Design review of a nanobody against a bacterial single-stranded DNA-binding protein

The site on this bacterial single-stranded DNA-binding protein poses a mixed chemical problem. Its strands and loops expose aromatic rings among acidic and basic side chains, so a binder has to cover nonpolar surface while accommodating charges of both signs. All structures and binding effects described here are computed, and none has been tested experimentally.

The target sequence, possibly one domain of the protein: MAIQTQQSFSGFVASDPQLSRTENGDARLYMKVGKEHYRQEQDGSFTQLETTFHHLVAFKAAAEQGHERLAKGDKVIADGYVREYSYQRDGQNVEGEEFVARRLGHD

The starting nanobody: QVQLVESGGGSVQAGGSLRLSCAASGSVSDILATGWYRQAPGKQRELVAAILFNGKTYYADFVKGRFTISRDNAKNTVYLQMNSLKPEDTAVYYCKATTMGDTPLSGRENYWGQGTQVTVSS

In silico complex, binder last:
């Protein structure tokens, strides 16, 4: 069996995690996450660039554990995948994305 | 929806100081970051400084310790204290707030103020 890999996200929690239920009764976590970006300068120092913000969702045990353990401001690491979606709004196509975390925790 | 109102611009001699204010109203709890940008005639708008919801700040390299961004949460107002002003700082300064709604279908939205002129004469 080949080594299986996942995408990862590392950043910080940018909103209070919200726990809800899907139609099937599974736990669902929603939170905003932020990612810091840096540029290394010639003198070895780092300059912080603009922080980006993203949607993160988790389900089932990961959702329940994430809601119990994570708070706004915490550093977070997750493995999972990016889900892209599109929809119509006022005749315009709107695209978005979210990170679907299979596992997440404090970084 | 977020509305931003800047104030505090004006004219000053080189070496002087100004304090800009950006008062936010509307859905202010959705604000993740607030920043100051500037645009001189014929140039692109550039970041000056920003402050995140958690109080973390960052500054463009040209600031070099001369400017300080801060926030008063009770007034929903972000300040830019500009010291040791140079003629090169002459520009229109804009406040920008970045929000993102609570649902996965909500996009990231940027709201801009009207701008306030800063003029530094030598």
């Amino acid at each position: 069996m080949a080594i299986q890999t996942q995408q990862s996200f590392s950043g910080f929690v940018a909103s209070d995690p919200q726990l809800s239920r899907t139609e099937n009764g599974d736990a669902r976590l929603y939170m905003k996450v932020g990612k810091e970006h840096y540029r290394q300068e010639q003198d070895g120092s780092f300059t912080q660039l603009e922080t980006t913000f993203h949607h993160l969702v988790a389900f089932k045990a990961a959702a329940e554990q994430g809601h119990e353990r994570l708070a706004k401001g915490d550093k977070v690491i997750a493995d999972g995948y990016v889900r892209e979606y599109s929809y119509q709004r006022d005749g315009q196509n709107v695209e978005g994305e979210e990170f679907v975390a299979r596992r997440l925790g404090h970084d | 929806q977020v509305q931003l109102v800047e104030s505090g611009g004006g004219s000053v001699q080189a070496g002087g100081s100004l304090r800009l204010s950006c008062a936010a109203s509307g859905s202010v709890s959705d604000i993740l970051a607030t920043g100051w940008y500037r645009q001189a005639p014929g140039k692109q708008r550039e970041l000056v400084a920003a402050i995140l919801f958690n109080g973390k700040t960052y500054y463009a390299d040209f600031v070099k310790g001369r400017f300080t961004i801060s926030r008063d949460n009770a007034k929903n107002t972000v300040y830019l204290q500009m010291n040791s002003l140079k003629p090169e700082d002459t520009a229109v300064y804009y406040c920008k707030a970045t929000t993102m709604g609570d649902t996965p279908l909500s996009g990231r939205e940027n709201y801009w103020g009207q701008g306030t002129q800063v003029t530094v004469s030598s």

Numbering is sequential along each chain and follows no antibody scheme. Each step is made on the working design, the best so far, and compared with it.

Under D30E+Y58D, predicted affinity for the target goes down. Binder position 30 makes no steady contact as either acid. In CDR2, Tyr58 lies against target Gln48, Leu49 and Glu50, whereas aspartate keeps only Gln48 and hydrogen-bonds to Thr51. Losing the ring's broad surface is the likelier cause.

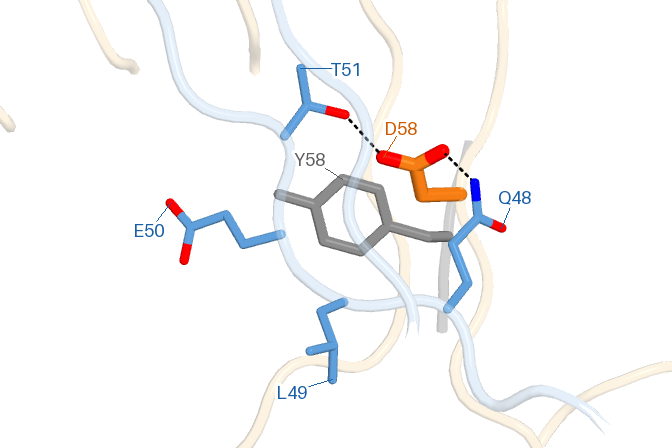
Y58D beside target Gln48, Leu49, Glu50 and Thr51, with the old side chain gray, the new one orange and target residues blue. The close-ups each come from a single predicted structure, whose polar contacts are dashed; the discussion ignores those that don't recur across predictions.

Following L32A+Y58M+G101D, the binder is expected to bind far less tightly. Beforehand, its Leu32 touches target Lys32 and Phe53, Tyr58 covers target Gln48 to Glu50, and the Gly101 backbone bonds to target Tyr30. The variant cannot be placed reliably, so its contacts offer no explanation.

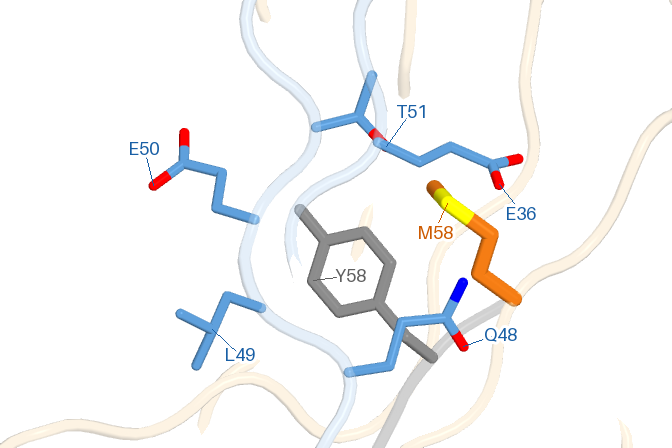
Y58M with target Glu36, Gln48, Leu49, Glu50 and Thr51.

Following T57S+L105T, the binder binds more strongly in the model, and both changes are carried forward. Binder position 57 gives up a marginal contact with target Gln48. In CDR3, Thr105 rests against target Tyr85 and Tyr87 as leucine does, without leucine's backbone bond to Tyr87. These differences do not readily explain the gain.

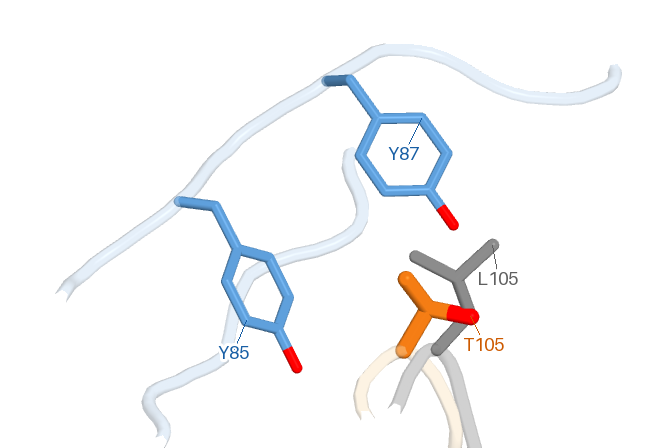
L105T with target Tyr85 and Tyr87.

The pair L52F+G101E is predicted to impair binding severely. In the working design, Leu52 only grazes target Phe12, Thr51 and Phe53, and the Gly101 backbone bonds to target Tyr30. No dependable arrangement emerges for the variant. Either larger side chain might be hard to accommodate.

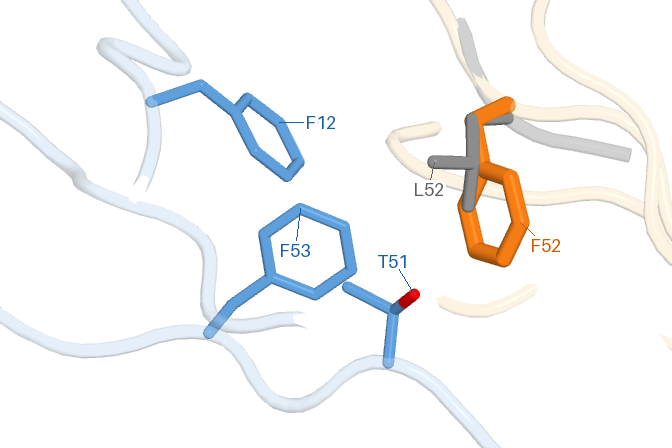
L52F with target Phe12, Thr51 and Phe53.

Once F53L+D102E is introduced, the nanobody becomes a much weaker predicted binder. Its Phe53 touches target Phe12, Ala14 and Lys72, and leucine loses Phe12. Its Asp102 forms a salt bridge with target Lys32, while the longer glutamate turns to target Gln18 and Tyr30. Both changes look conservative, yet each removes a specific interaction.

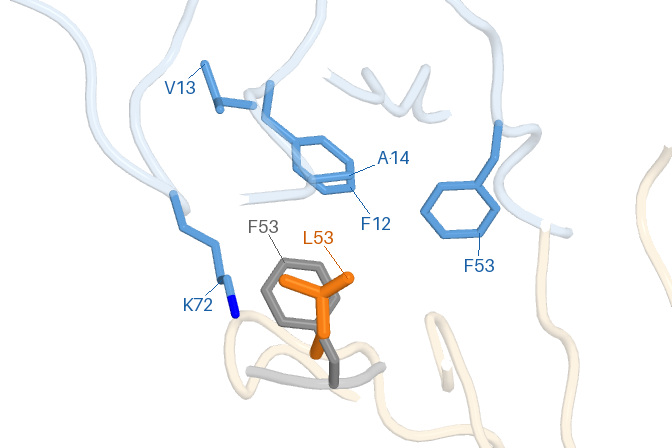
F53L with target Phe12, Ala14 and Lys72.

The prediction for A33Q+N54F is an improvement, and both changes join the working design. Binder Gln33 keeps alanine's contact with target Phe53. Binder Asn54 has no steady partner, but phenylalanine there reaches target Phe12. Nearby, binder Leu52 settles against target Phe12 and binder Phe53 against target Gly73, although Leu32 leaves target Lys32. Fuller burial of the exposed Phe12 ring plausibly helps, but neither change is tested alone.

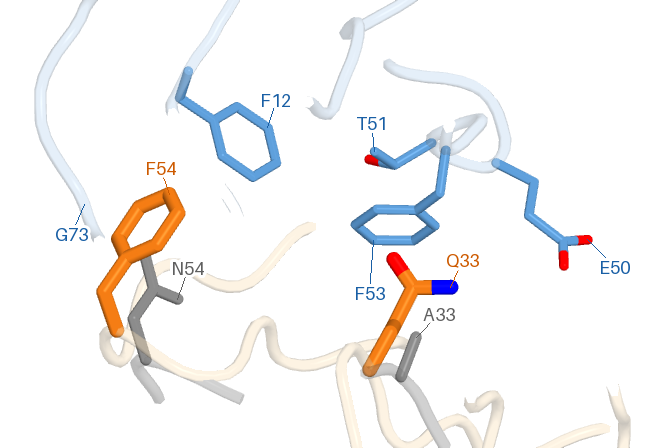
A33Q+N54F with target Phe12, Thr51, Phe53 and Gly73.

Under M100L+T103D, computed affinity holds about steady, and the pair is not kept. Like methionine, binder Leu100 lies against target Lys32, Phe53, His54 and His55, with a backbone bond to Lys32. Binder Asp103 retains a backbone bond to target His55 and adds a salt bridge with Arg89, while binder Pro104 loses its packing against target Tyr85. An exposed salt bridge often yields little, since water already satisfies both charges.

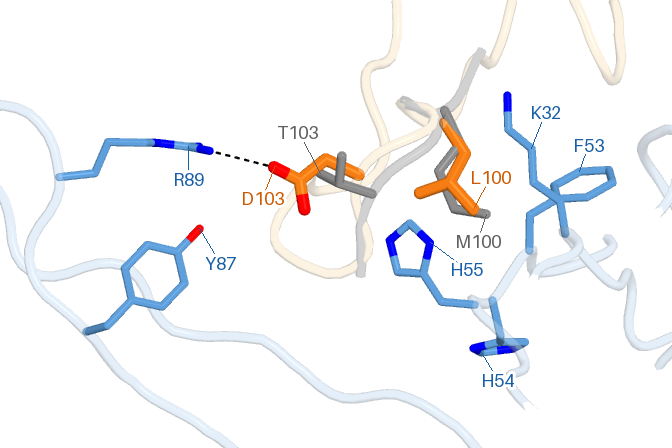
M100L+T103D with target Lys32, Phe53, His54, His55 and Arg89.

Following F53W+P104V+T105F, the binder is expected to hold the target less tightly. Its Trp53 bonds to the target Ala14 backbone and touches Ser15, but leaves Phe12 and Gly73. Binder Val104 stays against target Tyr30 and Glu98 while losing proline's backbone bonds to His55 and Tyr85. Binder Phe105 still meets target Tyr85 and Tyr87, without threonine's hydrogen bond. Any of these losses could contribute.

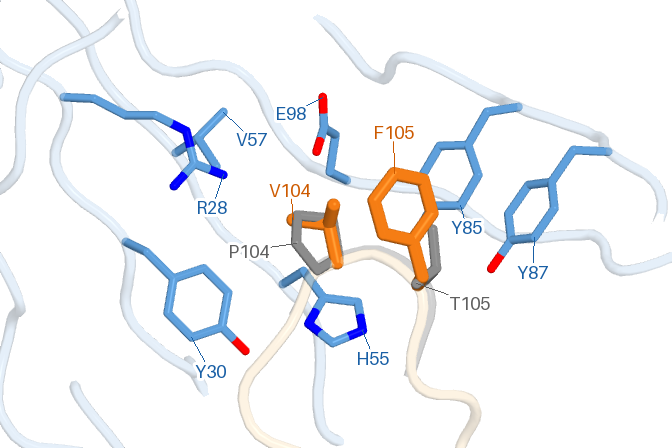
P104V+T105F with target Tyr30, His55, Tyr85, Tyr87 and Glu98.

Following F53Y+R108K, the modeled binder binds more weakly. Its Tyr53 behaves much like tryptophan, gaining a bond to the target Ala14 backbone and leaving Phe12 and Gly73. Binder Lys108 keeps arginine's bond to the backbone of target Phe53 but no longer lies against that residue. All three replacements of binder Phe53 lose target Phe12, which suggests that this contact matters, though each comes with other changes.

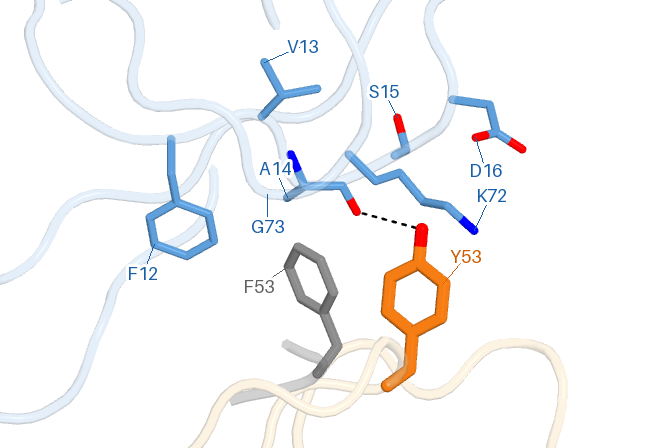
F53Y with target Phe12, Ala14, Lys72 and Gly73.

The combination L52F+Y58D impairs predicted binding. Binder position 52 moves from target Phe12 and Thr51 to Gln48, and Asp58 keeps none of tyrosine's contacts with target Gln48 through Thr51. The links from binder Lys56 to target Glu36 and from binder Tyr37 to target Glu50 also break. Gains elsewhere, including a salt bridge from binder Asp30 to target Lys32, apparently fail to compensate.

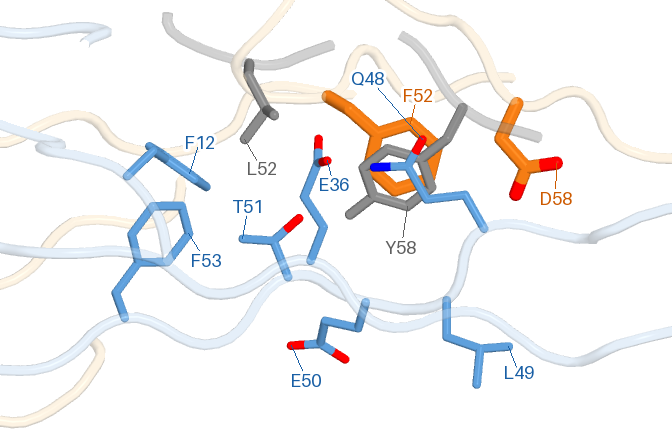
L52F+Y58D with target Phe12, Glu36, Gln48, Glu50 and Thr51.

Once D102R+P104D is introduced, the nanobody becomes a weaker binder in the model. Reversing the charge at binder position 102 removes the salt bridge with target Lys32. Binder Asp104 makes a backbone bond to target Tyr87 but gives up proline's contacts with Tyr30, His55, Tyr85 and Glu98. The new charges seem poorly matched, since a base replaces a lysine's partner and an acid replaces a glutamate's neighbor.

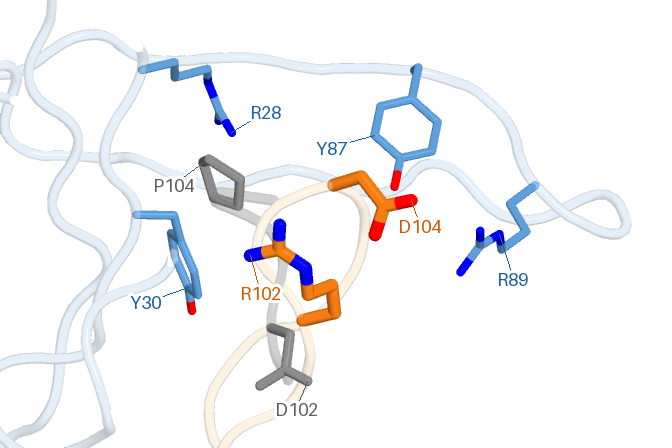
D102R+P104D, with the old binder laid onto the new pose, beside target Arg28, Tyr30, Tyr87 and Arg89.

M100L+T105L comes out as a neutral change in predicted binding and is not kept. Binder Leu100 again reproduces methionine's contacts. Binder Leu105 sits against target Tyr85 and Tyr87 without threonine's hydrogen bond to the latter. Leucine returns here at no evident cost, which cautions against crediting the earlier T57S+L105T gain to threonine alone.

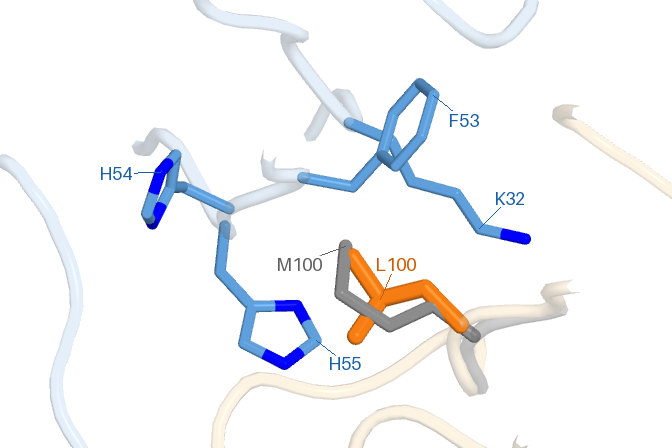
M100L with target Lys32, Phe53, His54 and His55.

Under T103D+P104R+R108A, predicted affinity goes up, and all three changes are carried forward. Binder Asp103 now pairs with target Arg28 and touches Tyr30. Binder Arg104 forms a salt bridge with target Glu98, which proline only touches, and lies along Tyr85 and Tyr87 with a backbone bond to Tyr87. Binder Thr105 leaves those rings and takes over backbone bonding to target His55, while Ala108 gives up most of arginine's contact with target Phe53.

Each new charge also has like-charged target neighbors: Glu98 for Asp103, and Arg28 and Arg83 for Arg104. An adjacent acid and base may nevertheless complement this mixed patch, although the step does not separate the three contributions.

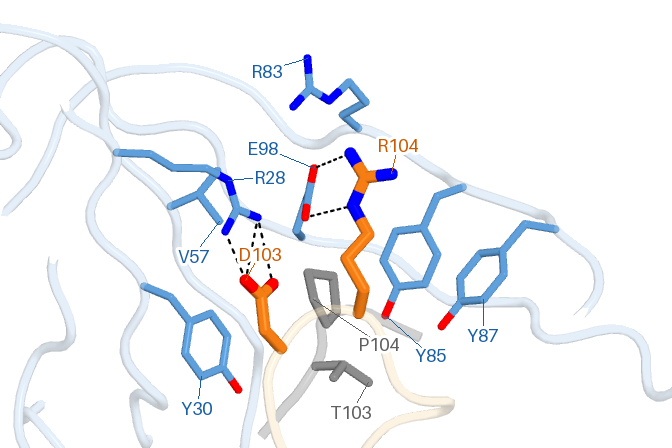
T103D+P104R with target Arg28, Tyr30, Arg83, Tyr85, Tyr87 and Glu98.

Following Q33Y+S106V+G107T, the binder is expected to bind much less tightly. Its Tyr33 touches target Glu50, Thr51 and Phe53 but loses glutamine's hydrogen bond to Thr51. Binder positions 106 and 107 only brush the target before and after. The lost bond may matter, or two beta-branched residues may restrict the shape of CDR3.

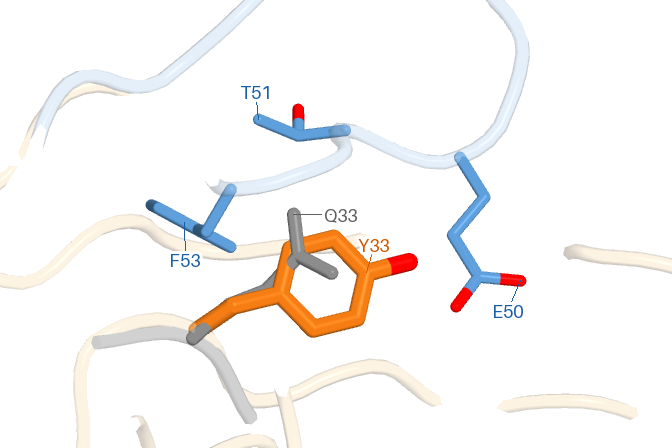
Q33Y with target Glu50, Thr51 and Phe53.

Following L32F+Q33I+S106A, computed binding is far weaker. Binder Phe32 adds target Ala14 and Lys32 to leucine's contact with Phe53, and binder Ala106 gains a backbone bond to target His55. However, the Ile33 side chain cannot hydrogen-bond to target Thr51, and binder Leu52 and Tyr58 lose their packing against target Thr51 and Glu50, respectively. The altered CDR1 may unsettle CDR2.

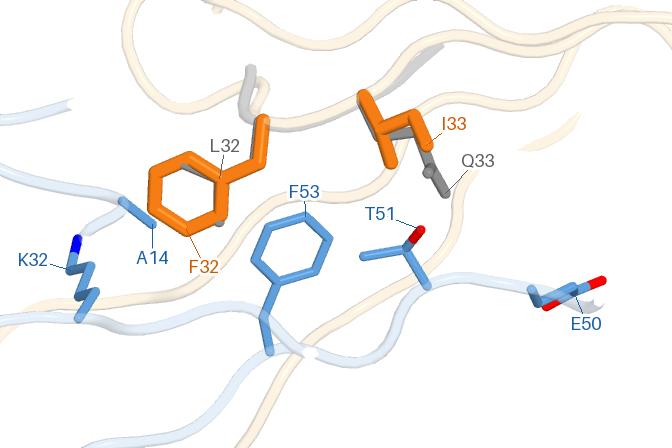
L32F+Q33I with target Ala14, Lys32, Glu50, Thr51 and Phe53.

The pair L52F+T98N greatly impairs modeled binding. Binder Phe52 again trades target Phe12 and Thr51 for Gln48, and the bridge from binder Lys56 to target Glu36 again breaks. Binder Tyr58 loses its hold on target Glu50 and Thr51, and Asn98 lacks threonine's contact with target Phe53. The recurrence suggests that a ring fits poorly at position 52.

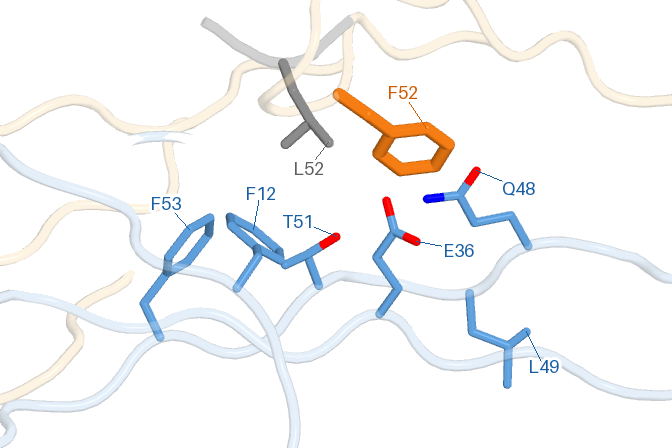
L52F with target Phe12, Glu36, Gln48, Thr51 and Phe53.

Once L32Y+R104L is introduced, the nanobody is predicted to be a far weaker binder. Its Leu104 lies against target Tyr30, His55 and Val57, losing the Glu98 salt bridge and the Tyr87 contacts. Its Tyr32 spreads onto target Ala14 and Lys32, while binder Phe53 leaves target Phe12 and Met100 loses its backbone bond to target Lys32. Lost charge pairing and crowding are both plausible causes.

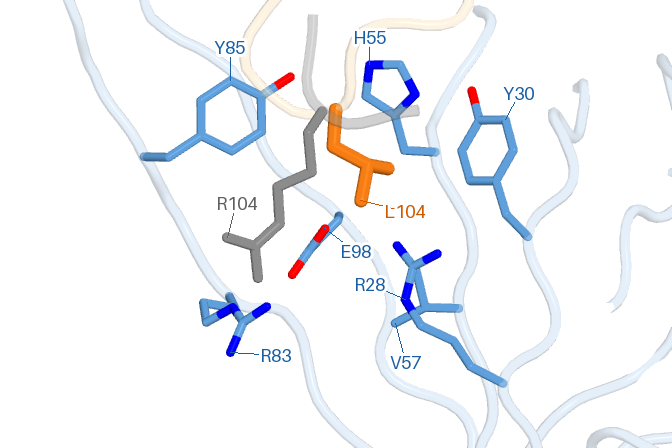
R104L with target Tyr30, His55, Val57, Tyr85 and Glu98.

The prediction for L32F+D102S+R104H is a large setback. Binder Phe32 again reaches target Ala14 and Lys32, and Ser102 cannot keep aspartate's salt bridge with that lysine. Binder His104 touches target Tyr30, His55 and Tyr85, but offers Glu98 a hydrogen bond in place of a salt bridge. Added surface contact apparently does not offset the lost ion pairs or the extra bulk.

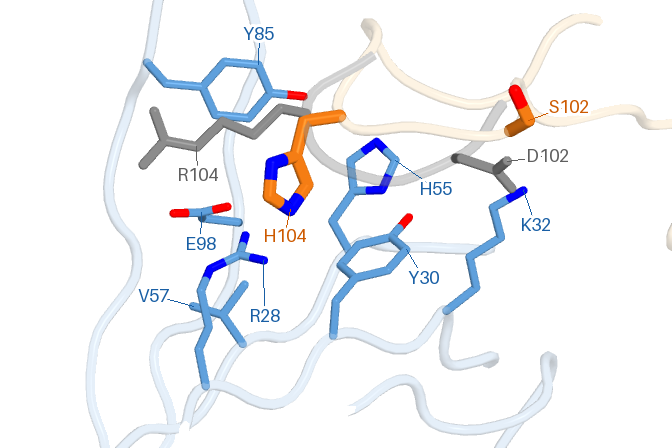
D102S+R104H with target Tyr30, Lys32, His55, Tyr85 and Glu98.

Under F54Y+Y58H+R104M, predicted affinity falls sharply. Binder Tyr54 keeps target Phe12 and adds Gly73, but His58 retains only Gln48 of tyrosine's target partners. Binder Met104 touches target Glu98 without a charge to pair with it, and Asp103 loses its bridge to target Arg28. The losses around positions 58 and 104 seem the likelier causes.

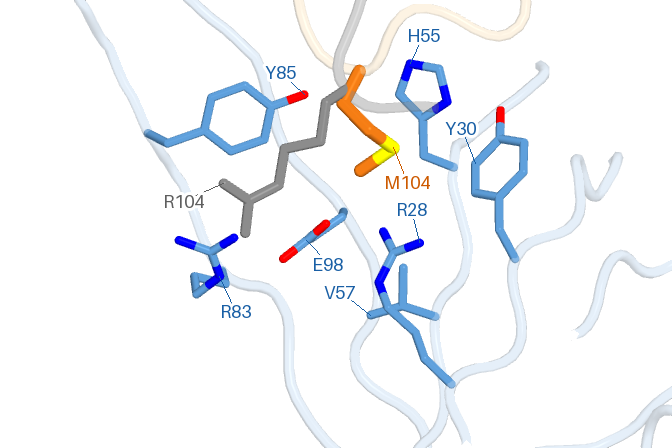
R104M with target Arg28, Tyr30, His55, Tyr85 and Glu98.

The best design overall carries A33Q+N54F+T57S+T103D+P104R+L105T+R108A. It is predicted to bind far better than the starting nanobody, and its interface is modeled with confidence.

Its sequence: QVQLVESGGGSVQAGGSLRLSCAASGSVSDILQTGWYRQAPGKQRELVAAILFFGKSYYADFVKGRFTISRDNAKNTVYLQMNSLKPEDTAVYYCKATTMGDDRTSGAENYWGQGTQVTVSS

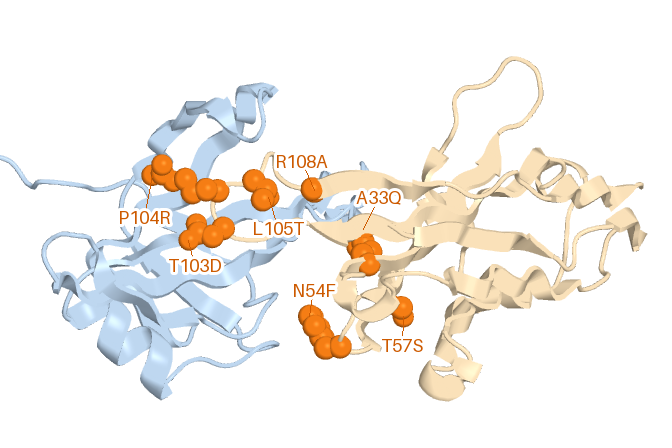
The final complex, with the target pale blue, the binder pale orange and side chains that differ from the start as orange spheres.

The predictions favor a binder that covers target Phe12 with nonpolar side chains, here Leu52, Phe53 and Phe54, and lays the broad ring of Tyr58 along target Gln48 to Thr51. Around target Phe53 they favor the binder's nonaromatic Leu32, Gln33, Thr98 and Met100, with Gln33 also hydrogen-bonding to target Thr51. Leucine appears acceptable at binder positions 100 and 105.

They also favor closely matched charges. Binder Asp102, Asp103 and Arg104 pair with target Lys32, Arg28 and Glu98, respectively, while binder Lys56 and Lys96, neither of them varied, pair with target Glu36 and Glu50. Hydrogen bonds from the CDR3 backbone to the target's strands support this arrangement.

Designs fare worse in the predictions when they put rings at binder positions 32, 33 or 52, put an acid in place of Gly101, or replace binder Phe53, Tyr58, Asp102 or Arg104. Every step combines changes, so these preferences are inferences. Together they favor adding contacts where the existing aromatic packing and charge pairs stay intact.